A glutamate in an acidic loop stood out at the binding site on MESINF_2551, a nucleoid-associated protein from Thermotogota. Beside this loop lay a partly nonpolar helix face and a glycine-rich turn. The binder was a 115-residue nanobody, numbered here sequentially along its chain. All structures and effects came from computation on the interface, and none was measured in an experiment.

Target sequence: MAKKLRGLGGRNYGGSKKGANMNDLLKQAQKAQEEMDNLEDTFKNMEVSASAGGGAISVVATCDYRIKSIEVDQELKEEDFEVVQDLIIAGVNEALSEVTKKRDEEMSKVTGALNLPNNIL

Starting nanobody: QVQLQESGGGLVQAGGSLRLSCAASGSTVSGKRVTWYRQAPGKQREWVATMTSRGTLKYASSVEGRFTLSRDNAKNTVYLQMNSLKPEDTAVYYCNLFVKVTEYWGQGTQVTVSS

The glutamate was the target's E79. In the starting model it formed a salt bridge with R33 in the nanobody's CDR1, and met T52, S53 and R54 in CDR2. From CDR3, F98 and V101 rested on the target helix spanning D86 to A90. Each candidate was built from the working design, the best obtained up to that point, and compared with it. Substitutions were made in pairs, so no outcome could be assigned to one alone.

K100L with V101F, both in CDR3, was predicted to weaken binding greatly. The nanobody's K100 had only grazed target D86, while V101 had rested against D86 and I89. The candidate had no reliable pose, so its new contacts were unknown. A phenyl ring may have been too large for the space beside the helix.

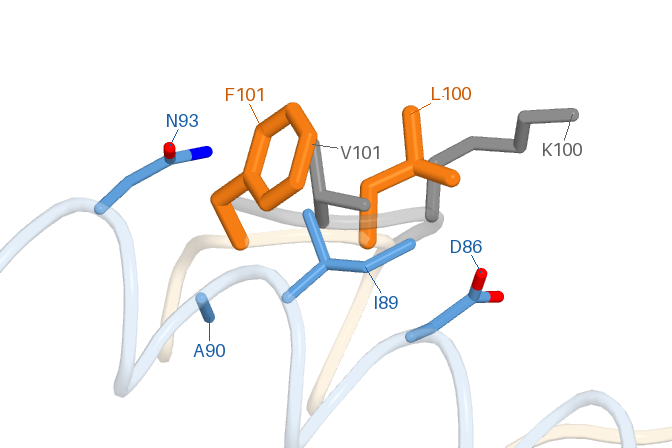
V101F and K100L are shown near target D86, I89, A90 and N93, with old side chains in gray, new ones in orange and target residues in blue. These views use one predicted model apiece and draw its polar contacts as dashes; some don't hold up in repeat predictions, and the text doesn't count them.

The pairing of R33K and F98I came out far behind in the prediction. R33 had formed salt bridges with target E75 and E79, hydrogen-bonded to the G53 backbone and touched L87. F98 had covered target D86, L87 and A90. No dependable complex emerged. Lysine kept the charge but lacked arginine's broad hydrogen-bonding head, and isoleucine lacked the flat ring, so preserving charge and hydrophobicity was apparently insufficient.

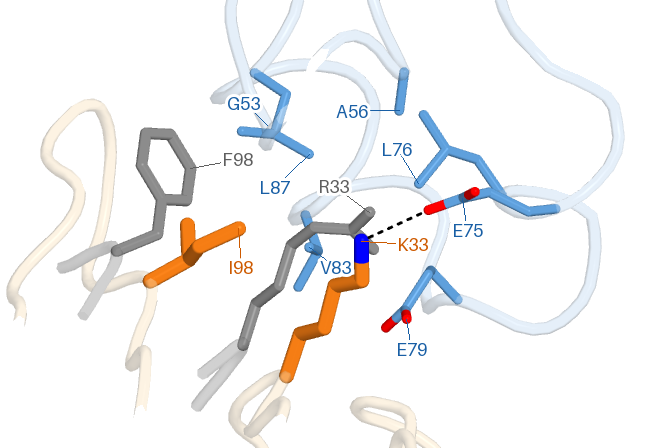
R33K and F98I are shown with target G53, E75, E79, V83 and L87.

R54K together with E103R was expected to reduce affinity sharply. R54 had lain along target E78, E79 and D80, forming a salt bridge with the last, and E103 in CDR3 had hydrogen-bonded to the backbone of target G53. The complex could not be modelled with confidence. Arginine cannot replace a carboxylate as a hydrogen-bond acceptor, which may have outweighed any attraction to the acidic target.

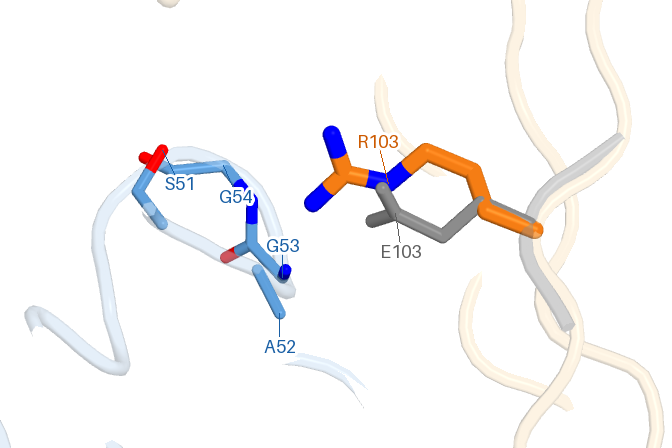
E103R is shown near target A52, G53 and G54, overlaid on the earlier design's pose.

Combining R54S with F98A was predicted to be very harmful. Both substitutions shortened side chains that had lain across the target, one on the acidic loop and one on the helix. The resulting pose was uncertain, plausibly because too much contact surface had been removed.

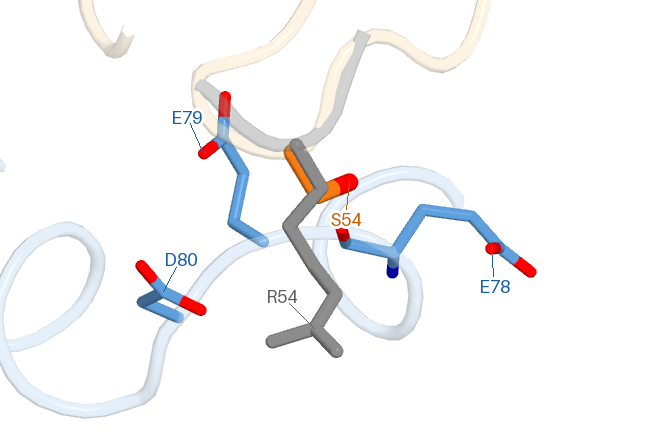
R54S is shown beside target E78, E79 and D80, overlaid on the earlier design's pose.

The candidate carrying R33W and S53N came out behind in the prediction, again without a trustworthy pose. Tryptophan could not reproduce the salt bridges from R33 to target E75 and E79. The nanobody's S53 had hydrogen-bonded to E79 through both backbone and side chain, a close arrangement that the longer asparagine may have disturbed.

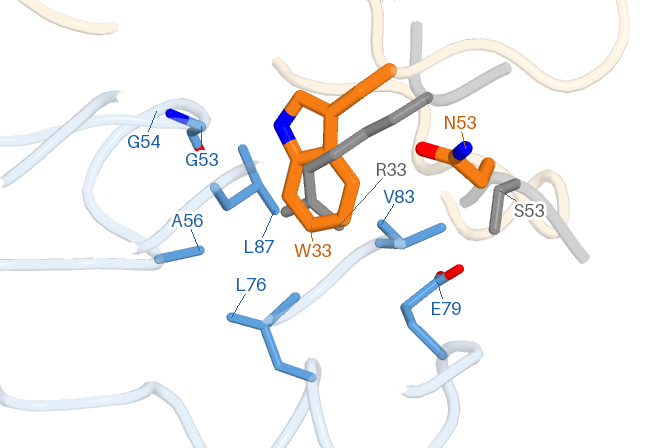
R33W and S53N are shown among target G53, L76, E79, V83 and L87.

T56I and F98R were predicted to weaken binding substantially. T56 in CDR2 had leaned on target E78, and isoleucine removed its hydroxyl next to that acid. Arginine at 98 might have paired with target D86, but it also brought a charge to the nonpolar L87 and A90. No convincing binding mode was found.

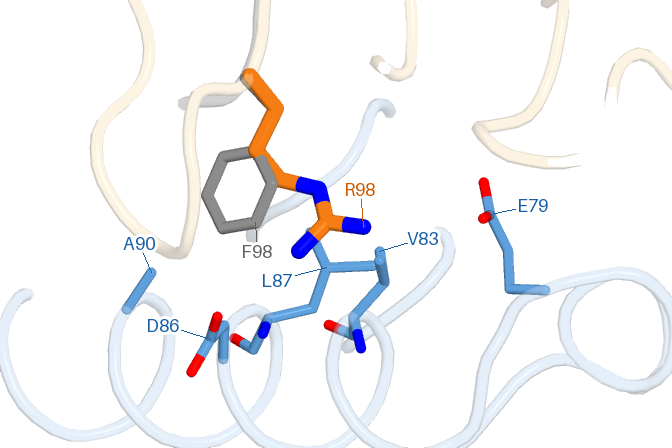
F98R is shown with target V83, D86, L87 and A90, overlaid on the earlier design's pose.

With S53P and V101L, affinity was expected to fall steeply. Proline had neither the hydroxyl nor the backbone NH that serine could offer target E79. Leucine enlarged the side chain facing target D86 and I89. Either change could have accounted for the absence of a well-defined pose.

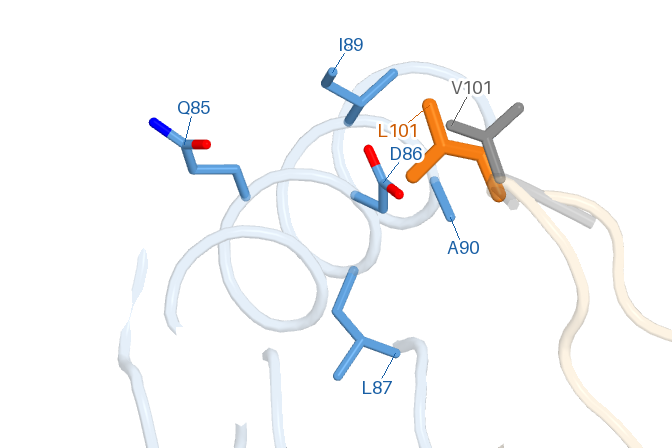
V101L is shown near target D86, I89 and A90, overlaid on the earlier design's pose.

R54Q with V101A was predicted to strengthen binding, and this candidate became the working design. Q54 still lay against target E78 and E79, although the salt bridge to D80 was gone. A101 touched target I89 and A90, where valine had touched D86 and I89. Elsewhere, the nanobody's T52 gained packing against E78 and a hydrogen bond to its backbone, and R33 packed against E79. The smaller side chains may have let the nanobody settle closer. A positive charge at 54 was evidently dispensable in this combination.

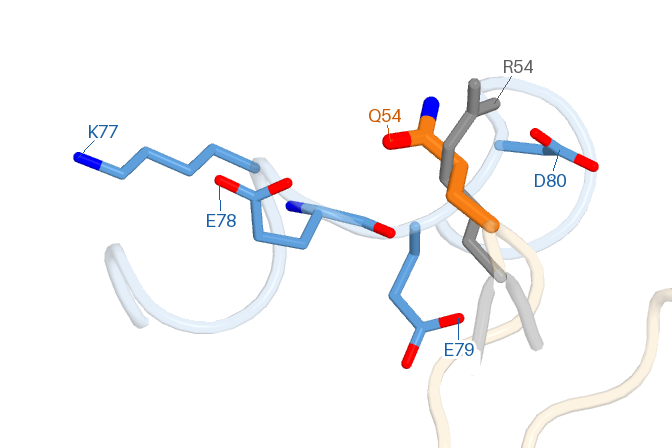
R54Q is shown beside target K77, E78, E79 and D80.

Adding G31D and F98R to that design was predicted to be severely harmful. G31 in CDR1 had made no consistent contact with the target, whereas F98 now spanned target V83, D86, L87 and A90. As before with arginine at 98, no reliable pose was obtained. That suggested a poor match between the charge and this surface, although an aspartate near an acidic target could also have contributed.

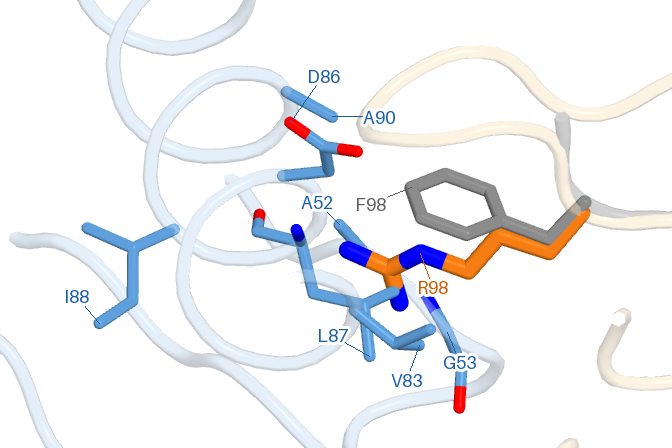
F98R is shown among target A52, V83, D86, L87 and A90, overlaid on the earlier design's pose.

T56S and F98Y together came out ahead in the prediction and were carried forward. S56 kept the packing and hydrogen bond that threonine had been making with target E78. Y98 remained on target L87 and A90 but left V83 and D86, reaching instead to A52 and G53 and hydrogen-bonding to the G53 backbone. The nanobody's E103 lost its own bond to that backbone, and K58 exchanged packing on target E78 for a salt bridge. Tyrosine appeared to suit a spot where nonpolar surface bordered exposed backbone.

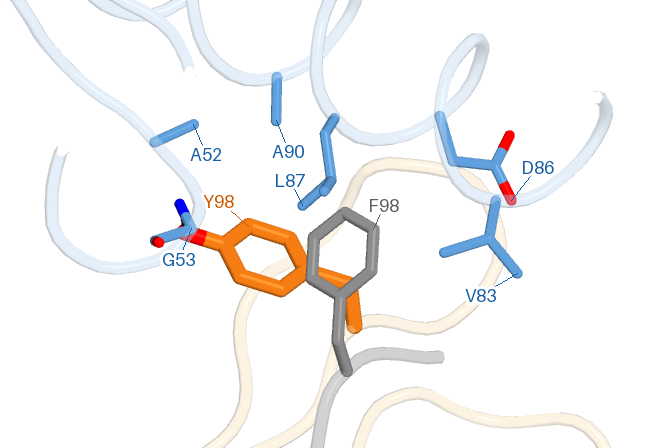
F98Y is shown with target A52, G53, V83, D86, L87 and A90.

The combination of Y98L and A101G was expected to reduce affinity. L98 touched target D86 and L87, giving up A52, G53 and A90 along with the hydrogen bond. G101 lost alanine's packing on target D86, I89 and A90. The backbones of G101 and K100 formed hydrogen bonds to D86, R33 touched target L87, and E103 touched target A52. These gains apparently did not make up for the missing ring and methyl group.

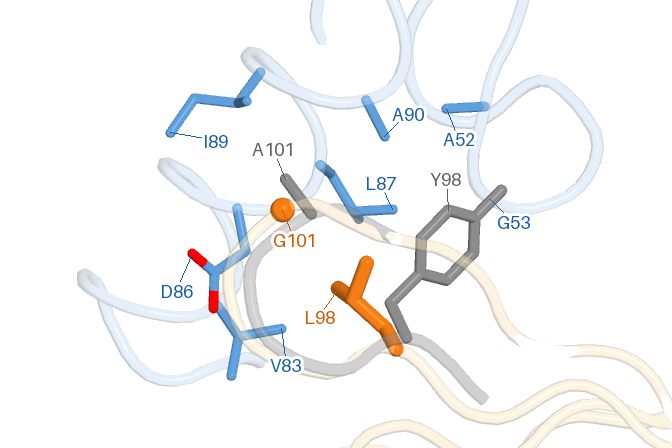
Y98L and A101G are shown near target A52, G53, D86, L87, I89 and A90.

S53G paired with K100R was predicted to weaken binding. In the working design, S53 had hydrogen-bonded to target E79 and the D80 backbone and had packed against D80 and V83. Glycine retained only the bond from its own backbone to E79. R100, like lysine, made only marginal contact with target D86. K58 picked up contact with target E75, but T52 lost its hold on E78 and A101 lost A90. The contacts pointed to removal of the serine side chain as the likelier cause.

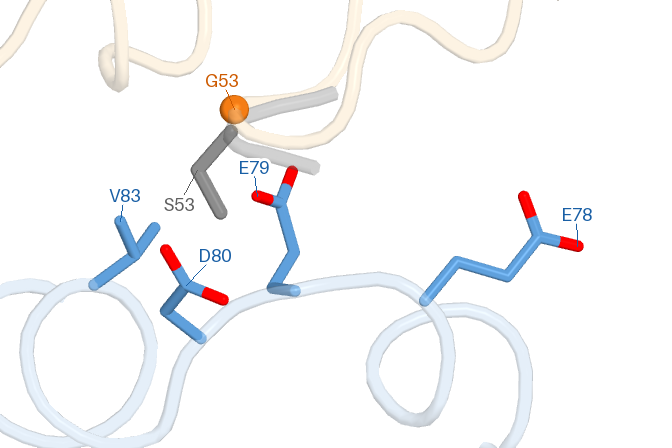
S53G is shown beside target E78, E79, D80 and V83.

T52N with Y98F came out behind in the prediction. N52 stayed against target E79 but lost threonine's packing and hydrogen bond at E78. F98 returned to target V83, D86, L87 and A90, and E103 resumed its bond to the target G53 backbone. R33 moved its packing from target E79 to L87, K58 touched E75, and S53 lost contact with D80. The grip on the acidic loop thus seemed to loosen just as the ring withdrew from the turn.

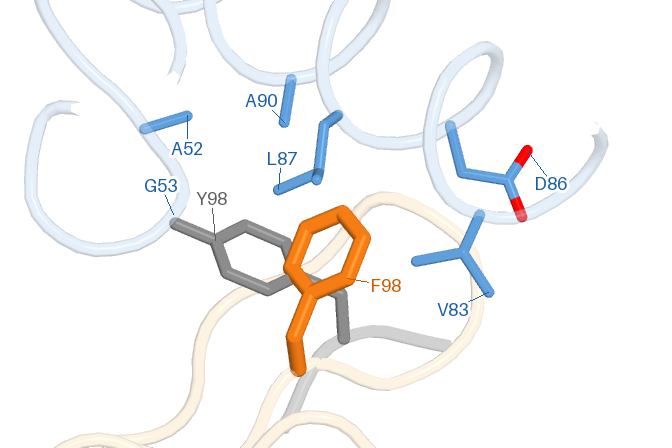
Y98F is shown with target A52, G53, V83, D86, L87 and A90.

For S53T and K58I, the prediction was a large loss of affinity, with no credible pose. Threonine kept a hydroxyl but added a methyl group where serine had fitted against target D80 and V83. Isoleucine at 58, in CDR2, could not maintain the salt bridge to target E78. Crowding, loss of charge or both may have been responsible.

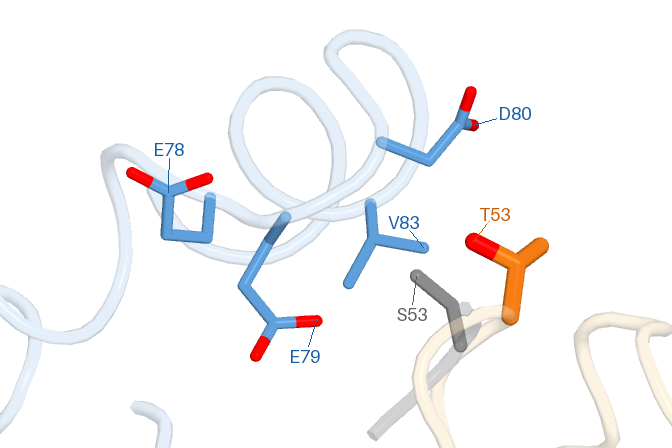
S53T is shown beside target E78, E79, D80 and V83.

T52H and Y98K were predicted to be highly harmful. Histidine put a ring where the compact threonine had met target E78 and E79. Lysine replaced the aromatic contact with target A52, L87 and A90 by a flexible, charged chain. The pose was unresolved, as it had been whenever position 98 carried a positive charge.

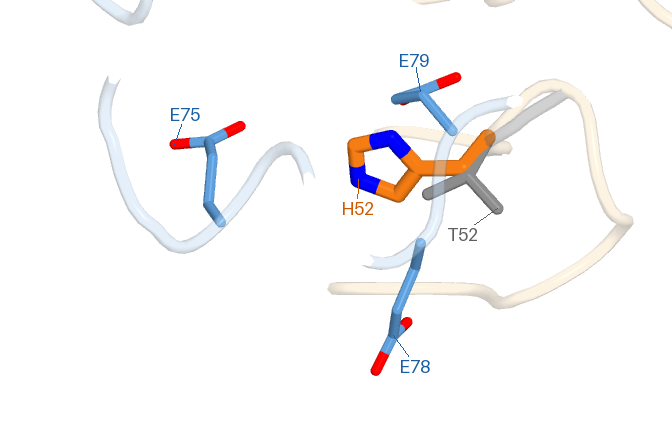
T52H is shown near target E75, E78 and E79, overlaid on the earlier design's pose.

Substituting T52F and S56R left the candidate far behind in the prediction. Both positions had used small hydroxyl-bearing residues to pack against and hydrogen-bond with target E78. Although arginine complemented that residue's charge, no confident complex formed, possibly because the larger side chains kept CDR2 from approaching the loop.

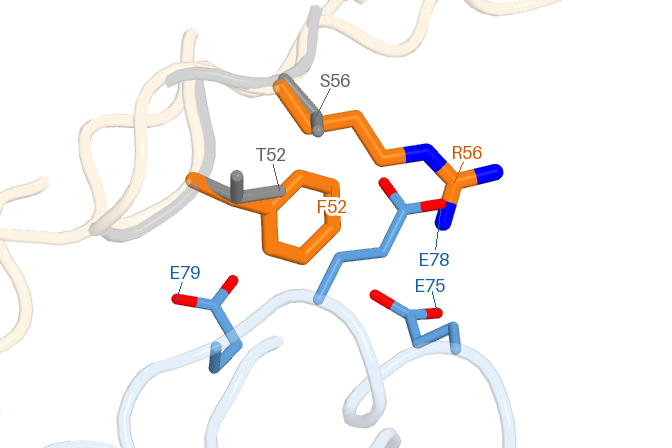
T52F and S56R are shown near target E75, E78 and E79, overlaid on the earlier design's pose.

The best design overall carried R54Q, T56S, F98Y and V101A. It came out far ahead of the starting nanobody in the prediction, and its interface was modelled with moderate confidence. In this model, Q54 also formed a hydrogen bond to target D80.

Final nanobody: QVQLQESGGGLVQAGGSLRLSCAASGSTVSGKRVTWYRQAPGKQREWVATMTSQGSLKYASSVEGRFTLSRDNAKNTVYLQMNSLKPEDTAVYYCNLYVKATEYWGQGTQVTVSS

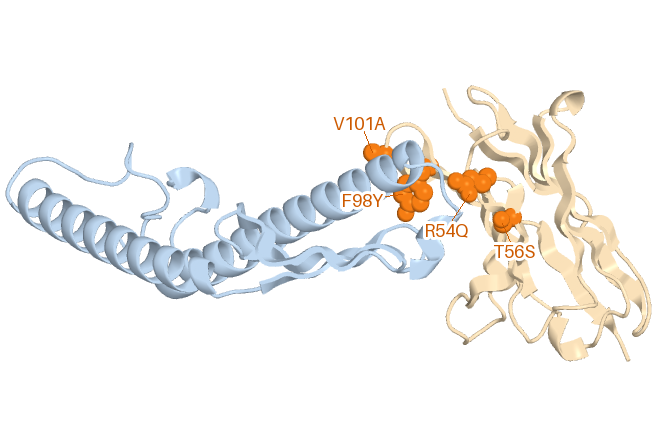
The whole final complex is shown with the target in pale blue, the nanobody in pale orange and the side chains that differ from the start as orange spheres.

The predictions favored a binder that met the target's acidic stretch from E75 to D80 with a few well-placed positive charges and several neutral polar residues. Binder R33 supplied salt bridges to E75 and E79, and K58 supplied one to E78. Small hydroxyl side chains at binder positions 52, 53 and 56 fitted closely around target E78 to D80, with glutamine at 54 lying alongside. On the helix side, the preferred arrangement was tyrosine at binder position 98, covering target A52, L87 and A90 and bonding to the G53 backbone, with alanine at 101 against D86, I89 and A90. Subject to the pairing of substitutions, the predictions argued against replacing R33, S53 or K58, adding bulk at 52, 56 or 101, reducing 101 to glycine, and placing a charged or nonaromatic residue at 98.